Student: Here are the two sequences. The target is an mRNA interferase from bacteria: MLRGQIWLYRADPTVGDEIGKTRPCVIVSNDEIGVLRLKVVVPITGWSDVFAKIPWMVRIEPTSENGLSKLSVADGFQVRSVSEQRLIKQVGTVSEETIQELGLALAVVLNI

The starting binder is a nanobody: QVQLVESGGGLVQAGGSLRLSCAASGFTARYPKYHWYRQAPGKEREWVAAINSYTNRTHYADSVKGRFTISRDNAKNTVYLQMNSLKPEDTAVYYCNVLIIRRGGRIEDYWGQGTQVTVSS

Backbone model:
Amino acid sequence: MLRGQIWLYRADPTVGDEIGKTRPCVIVSNDEIGVLRLKVVVPITGWSDVFAKIPWMVRIEPTSENGLSKLSVADGFQVRSVSEQRLIKQVGTVSEETIQELGLALAVVLNI
Amino acid sequence: QVQLVESGGGLVQAGGSLRLSCAASGFTARYPKYHWYRQAPGKEREWVAAINSYTNRTHYADSVKGRFTISRDNAKNTVYLQMNSLKPEDTAVYYCNVLIIRRGGRIEDYWGQGTQVTVSS
């Protein structure tokens, strides 16, 4: 489980506006942090054109390397720490450019 | 003051091409995100294309993919929309938009005045 990998993760149970169900996520946590069996992830959902102007939404087009089957978006506002036990299987890996844009998206969300 | 000035609109026959320009000035942002939007009479404004100035990744609405190309000239602070294989349904006012993240995390967006594109059959 490494930064930049896309994994299927089990989000439920969830509360309120949290993204639920089983869905892909991008691992964004630093690989050198290994004391606890946790990963910081950004959930992925389907693309909508209304997301084009949202600065913490990072569009991901399907490629053979990322293993996605449709136009998607990583929602930086849904960033969360999850148990490694929630991570089911690897689907693929995002491009270096995509992980750079996720870093900018998280900076917006975290005001840093 | 932030200014976005679109140009390059006009009347063109179906199958033709136009190149829109958006000259941007009056701000300092490390990595602004630029968009093109369009609005046909009686319709809501719809997203057309985007370019991320940090990564140079480009994105397109399904309706224009393969026909339109967004690009940017860093030196001139100008964004372009190359429109090929134009159809009557591409007739709209085209707007340039820039998304800026200010110090302190404040999100601002600015719009140009728009340029008319008319595609005749």

Where do they meet?

Tutor: The site spans a helical face of the target bearing Glu97, Glu101, Leu104 and Val108, the stretch from Ala52 to Pro55, and a strand carrying Arg59. The nanobody uses all three CDRs and part of its framework. Numbering is sequential along each chain, with no antibody scheme. Every structure and binding outcome here is computed, not measured. We compare each mutant with the reference, the best binder so far.

Student: What is the predicted verdict on G105P?

Tutor: Strongly detrimental. In the reference, the backbone of CDR3 Gly105 hydrogen-bonds to target Asn111, whereas the mutant has no reliable placement on the target. Proline restricts the backbone and lacks an amide hydrogen, so it may distort this turn of the loop. We keep glycine.

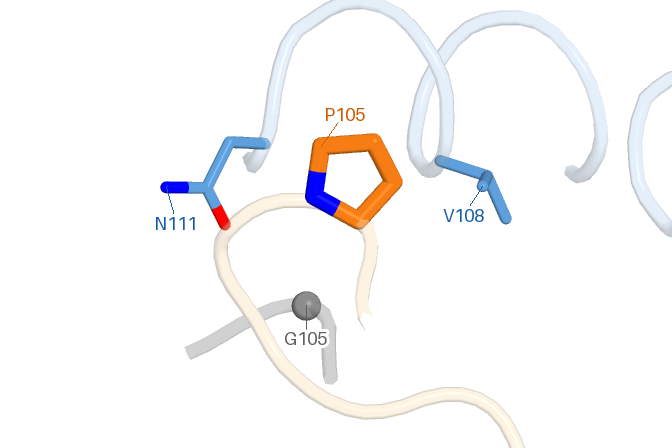
G105P overlaid on the earlier pose near Val108 and Asn111, with the old side chain gray, the new one orange and target residues blue, as in all the close-ups. Throughout, dashed lines are the polar contacts of just the one model drawn; the text counts only contacts that most of the models share.

Student: Does Y54L cost us any predicted binding?

Tutor: No, it gains some, and this mutant becomes the reference. Tyr54 in CDR2 rests against target Gln100 and Leu104, and leucine keeps the same partners. The contacts alone don't explain the gain, though a smaller aliphatic side chain may fit more comfortably against that helix.

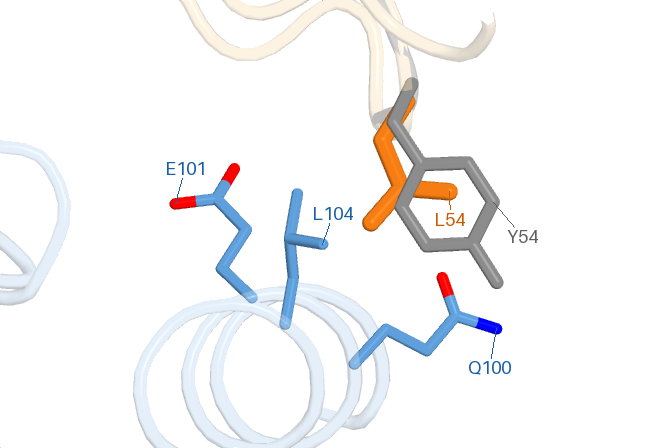
Y54L beside target Gln100, Glu101 and Leu104.

Student: Hypothetically, would T55I+G104R make this binder worse or better?

Tutor: Much worse, by prediction, so neither swap stays. CDR2 Thr55 lies against target Glu97 and Glu101 and hydrogen-bonds to the latter, while CDR3 Gly104 only grazes target Asn111. The mutant's binding mode is uncertain. Isoleucine has no hydroxyl to offer the glutamate, a plausible cause, but the added arginine could also be responsible.

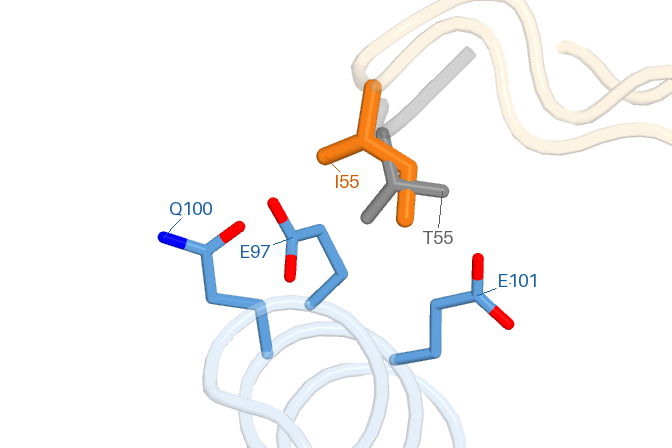
T55I overlaid on the earlier pose, with target Glu97, Gln100 and Glu101.

Student: If I107V were the only difference from the reference, would binding remain the same?

Tutor: Yes, it is expected to stay about the same. At this CDR3 position, both isoleucine and valine touch target Pro55, and the binder's Leu99 picks up a contact with target Lys53. The shorter branched side chain seems sufficient, but with no clear gain, Ile107 stays.

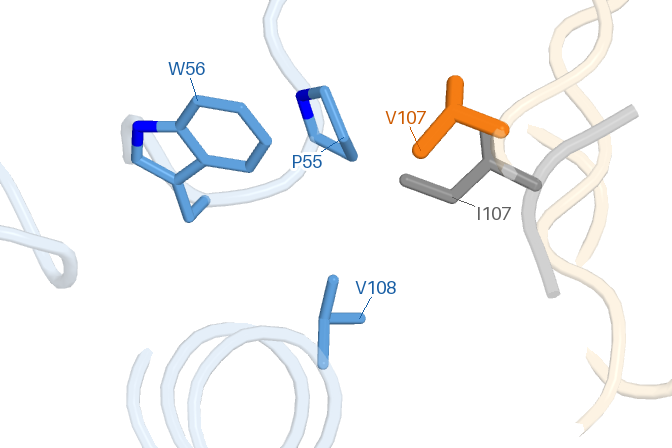
I107V near target Pro55, Trp56 and Val108.

Student: Say what N52Y does to the interaction.

Tutor: Nothing notable; the modelled interaction holds. CDR2 Asn52 sits against target Glu101, and tyrosine keeps that contact while reaching target Leu104. There appears to be room for a ring, but the extra contact brings no evident benefit, so we keep asparagine.

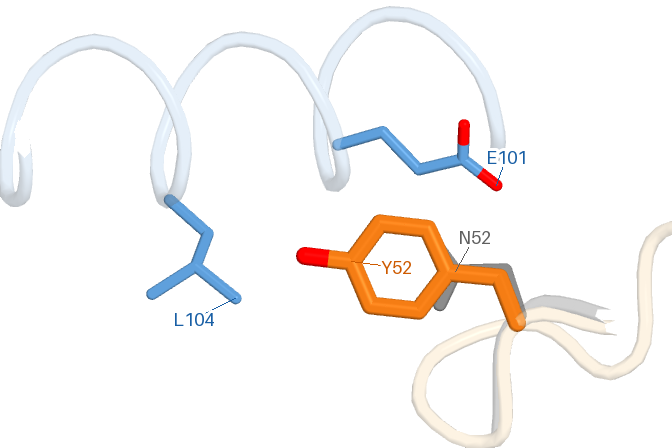
N52Y with target Glu101 and Leu104.

Student: And the verdict on N97Q?

Tutor: Neutral in the prediction. Asn97, at the base of CDR3, contacts target Lys53, and so does glutamine, although the binder's framework Trp111 loses touch with that lysine. A slightly longer neutral amide seems acceptable here. The reference is unchanged.

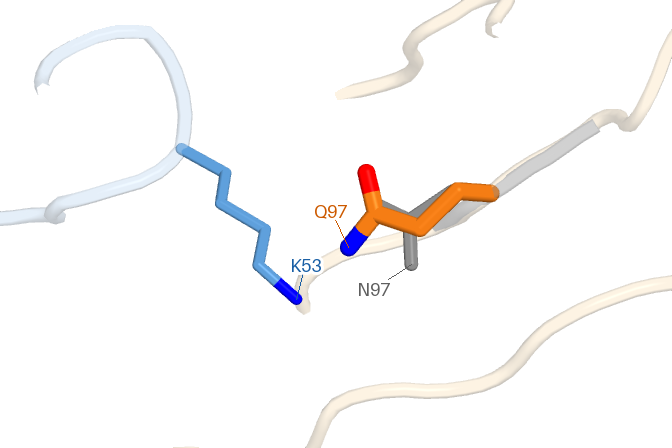
N97Q next to target Lys53.

Student: Does N97I+L99F cost us anything in binding?

Tutor: Yes, a great deal of predicted binding is lost, and we drop both swaps. In the reference's CDR3, Asn97 meets target Lys53 and Leu99 meets target Pro55. The mutant cannot be positioned with confidence. Removing a polar group beside the lysine could hurt, as could crowding the proline with a ring, and this pair doesn't separate the two.

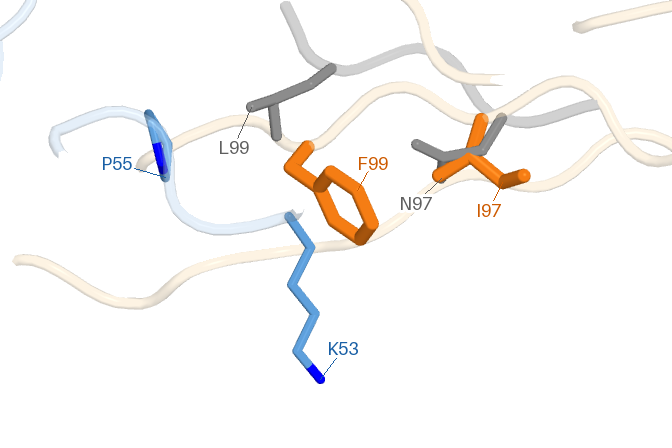
N97I+L99F beside target Lys53 and Pro55.

Student: Would K33Y be expected to make the binder worse or better?

Tutor: Far worse. CDR1 Lys33 hydrogen-bonds to the backbone of target Ala52, and with tyrosine no dependable complex emerges. A flexible, positively charged side chain suits a backbone carbonyl, and a rigid ring probably cannot reach it the same way. Lys33 stays.

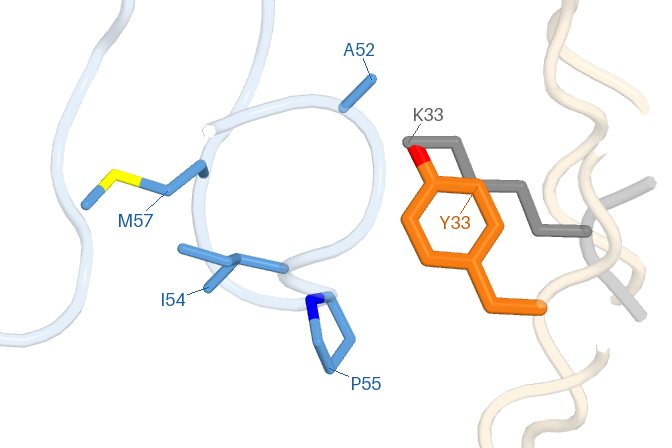
K33Y with target Ala52, Ile54, Pro55 and Met57.

Student: With H59E+G105L as the only difference, would binding remain the same?

Tutor: No, it is predicted to fall sharply, so both are discarded. CDR2 His59 leans on target Arg59 and hydrogen-bonds to target Glu61, while the binder's Gly105 makes its backbone bond to target Asn111. The mutant has no trustworthy pose. The new glutamate might repel Glu61, or leucine might disturb CDR3; this mutant alone cannot tell us which.

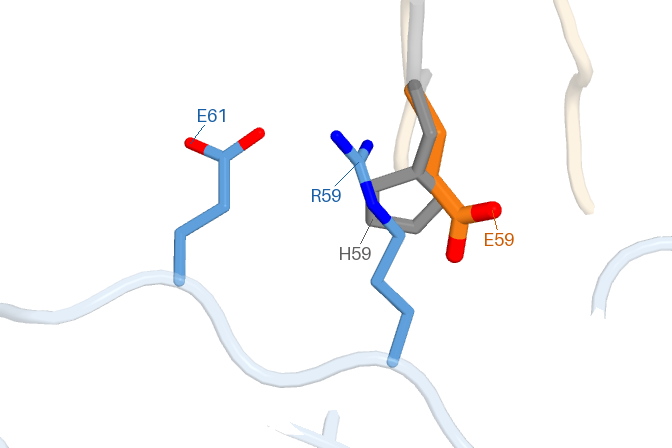
H59E, part of the double swap, near target Arg59 and Glu61.

Student: What does R57M do to the interaction?

Tutor: It loosens the predicted interaction greatly. CDR2 Arg57 forms a salt bridge with target Glu101, lies along target Glu97, and hydrogen-bonds to target Thr98 and the backbone of target Arg59. Methionine is long too, but has neither the charge nor the hydrogen-bond donors, which likely explains why the mutant finds no settled position. We keep arginine.

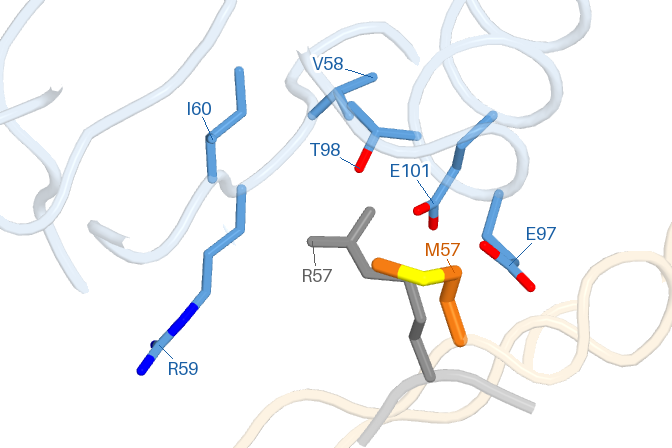
R57M among target Arg59, Glu97, Thr98 and Glu101.

Student: What is the verdict on L54F+I107L?

Tutor: Highly detrimental, as computed, and neither is kept. Yet the binder's Phe54 still touches target Gln100 and Leu104, and its Leu107 still touches target Pro55. Elsewhere, the bond from binder His59 to target Glu61 disappears. These contacts hardly account for so large a drop. A ring at 54 or altered branching at 107 may fit less well, but we can't assign the blame.

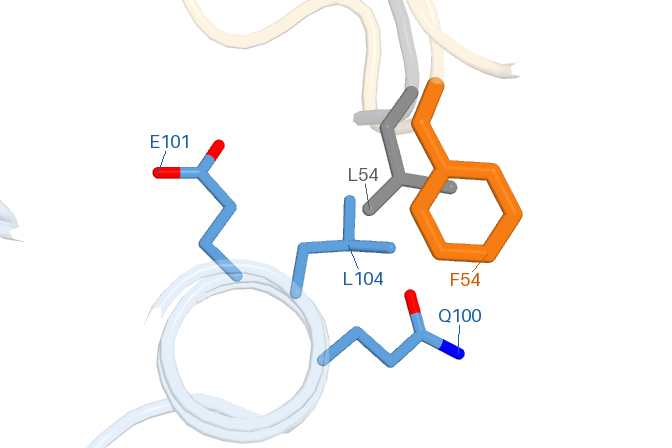
L54F, part of the double swap, with target Gln100, Glu101 and Leu104.

Student: Does N97E cost us anything?

Tutor: Yes, predicted binding drops steeply, so Asn97 stays. It contacts target Lys53, and you might expect glutamate to make a salt bridge there, but the mutant yields no convincing complex. Since similarly sized glutamine is tolerated, charge is the likely problem. It may be costly to bury, especially as binder Asp109 already pairs with that lysine.

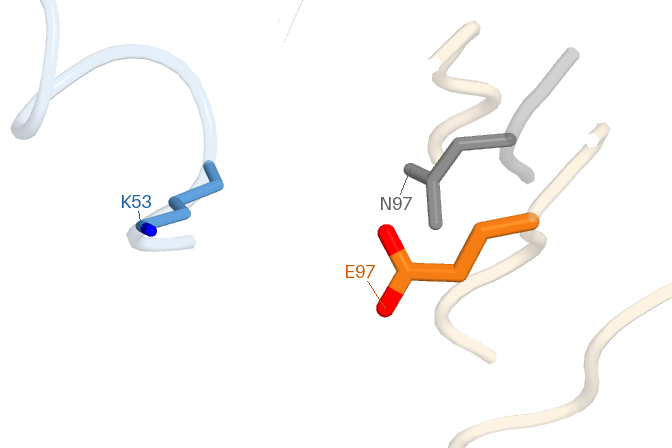
N97E beside target Lys53.

Student: Hypothetically, is the binder worse or better with N52R?

Tutor: Considerably worse in the model, and we leave it out. The binder's Asn52 touches target Glu101, but with arginine the placement becomes unreliable. Tyrosine fits, so bulk alone is a poor explanation. Perhaps another positive charge is unwelcome where binder Arg57 already engages that glutamate.

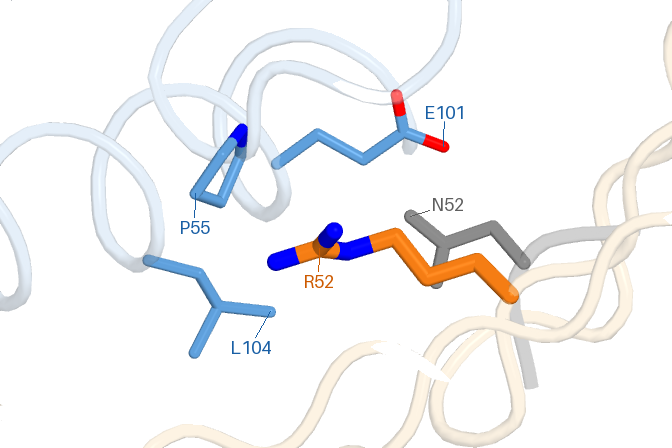
N52R near target Pro55, Glu101 and Leu104.

Student: If P32A+K33R were the only difference, would binding stay the same?

Tutor: No, it is predicted to increase, and this mutant is our new reference. In CDR1, neither proline nor alanine at 32 makes a lasting target contact. Lys33 bonds to the backbone of target Ala52, whereas Arg33 also reaches the backbones of target Ile54 and Met57. Binder Arg57 loses its bond to target Thr98. Arginine's broad guanidinium group suits a cluster of carbonyls, but alanine may help by relaxing the loop, so the credit belongs to the pair.

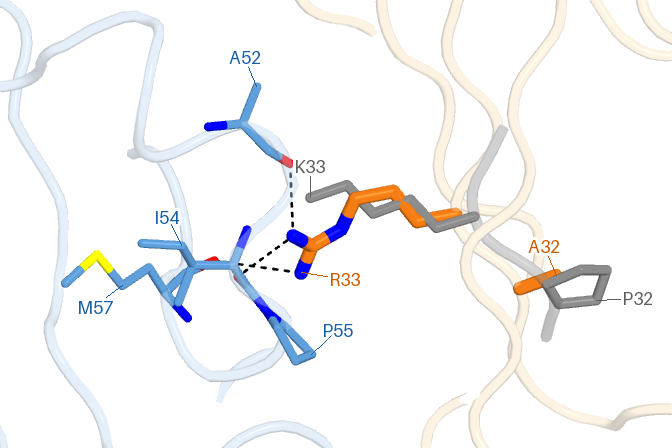
P32A+K33R with target Ala52, Ile54, Pro55 and Met57.

Student: Say what R103S does to the interaction.

Tutor: Nothing notable is predicted. Neither arginine nor serine at this CDR3 position touches the target consistently, which probably explains why size and charge matter so little. The reference keeps Arg103.

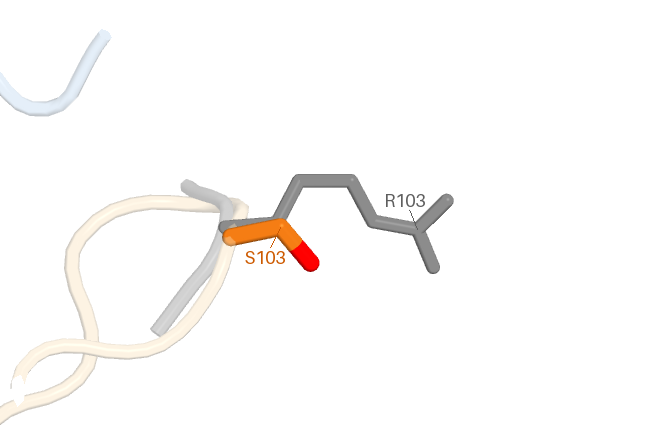
R103S, with no target residue close enough to be drawn.

Student: Your verdict on R57D+G105M?

Tutor: Severely detrimental by prediction, with the binding mode left in doubt, so we take neither. Binder Arg57 pairs with target Glu101 and bonds to the backbone of target Arg59, while binder Gly105 now only brushes target Asn111 and Ile112. Aspartate would put a negative charge beside target Glu97 and Glu101. Given R57M, that is the likelier culprit, though Met105 is not tested alone.

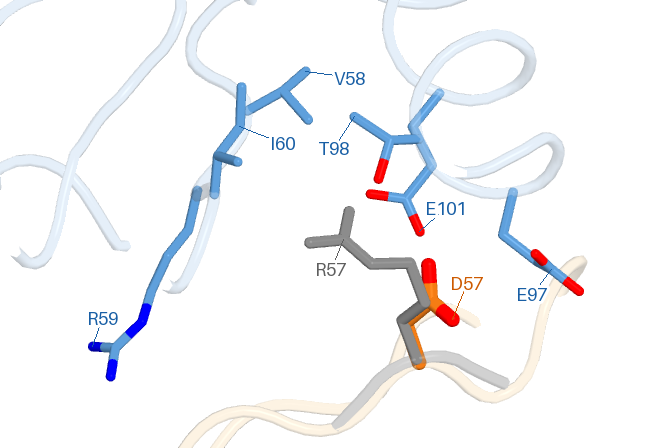
R57D overlaid on the earlier pose, among target Arg59, Glu97, Thr98 and Glu101.

Student: Does H59E by itself cost us binding?

Tutor: Yes, the predicted loss is large, and His59 stays. The histidine's contact with target Arg59 and hydrogen bond to target Glu61 give way to an uncertain pose. Glutamate might attract the arginine, but repulsion from Glu61 and loss of the ring plausibly outweigh that. This swap could account for the H59E+G105L result without any harm from leucine.

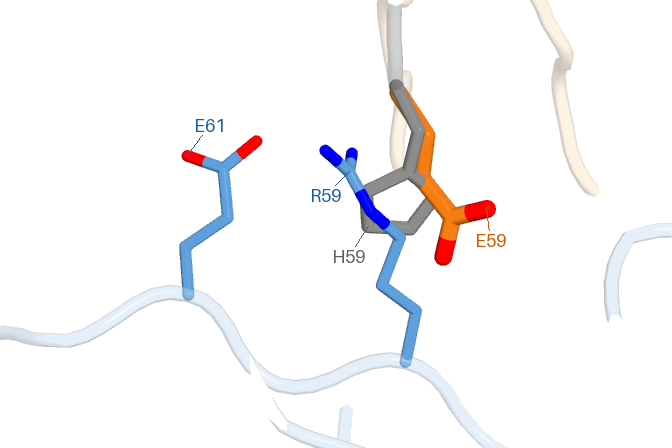
H59E alone, with target Arg59 and Glu61.

Student: Would I107V make the present reference worse or better?

Tutor: Better, the prediction says, and we carry it forward. Binder Val107 keeps isoleucine's contacts with target Pro55 and Val108, while binder Leu99 shifts from target Pro55 to Lys53. The same swap was neutral before P32A+K33R, so its value seems to depend on its surroundings. The smaller side chain may let CDR3 settle differently, though the contacts don't establish why that helps.

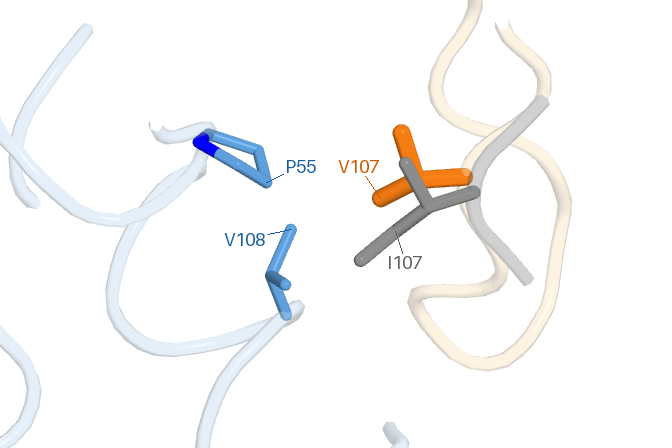
I107V beside target Pro55 and Val108.

Student: If G105R were the only difference, would binding remain the same?

Tutor: Yes, predicted binding is about level, so glycine stays. Binder Gly105 skims target Ala107, Val108 and Ile112, and arginine only glances off target Asn111. This position can evidently take a large side chain, which suggests that proline's problem lies in the backbone.

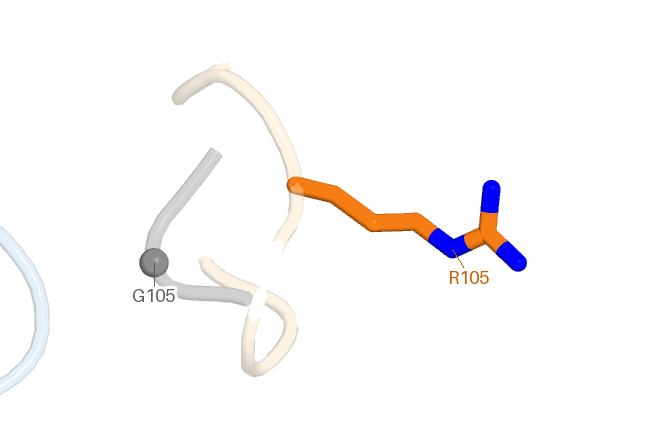
G105R with the old binder overlaid on the new pose, and no target residue close enough to be drawn.

Student: Which design comes out best overall?

Tutor: The one carrying P32A+K33R+Y54L+I107V. Its predicted binding is far better than the starting nanobody's, and its interface is modelled with confidence.

Its sequence is: QVQLVESGGGLVQAGGSLRLSCAASGFTARYARYHWYRQAPGKEREWVAAINSLTNRTHYADSVKGRFTISRDNAKNTVYLQMNSLKPEDTAVYYCNVLIIRRGGRVEDYWGQGTQVTVSS

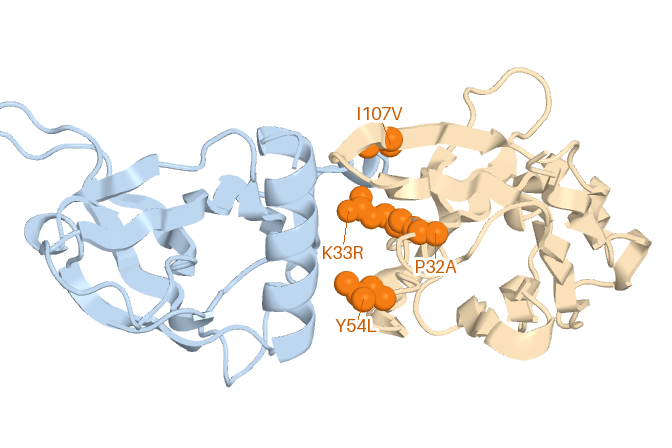
The final complex, with the target pale blue, the binder pale orange and side chains that differ from the start as orange spheres.

Student: So what does this target want from a binder?

Tutor: The predictions favor well-placed polar groups with modest hydrophobic side chains around them. The binder's Arg33, introduced with Ala32, donates hydrogen bonds to the backbone of target Ala52, Ile54, Pro55 and Met57. Binder Arg57 and Thr55 engage the acidic patch of target Glu97 and Glu101, and binder His59 suits target Arg59 and Glu61. Target Lys53 is held by the binder's His35, Tyr37, Leu99 and Trp111 and a salt bridge from Asp109, with a neutral amide favored at binder position 97.

For packing, the predictions favor leucine at binder position 54, against target Gln100, and valine at 107, against target Pro55 and Val108, once Ala32 and Arg33 are present. Positions 103 and 105 have some freedom.

In the binder, they argue against proline at 105, tyrosine at 33, removing the arginine at 57, glutamate at 59 or 97, and arginine at 52. An opposite charge nearby on the target is not enough to make a charged swap favorable.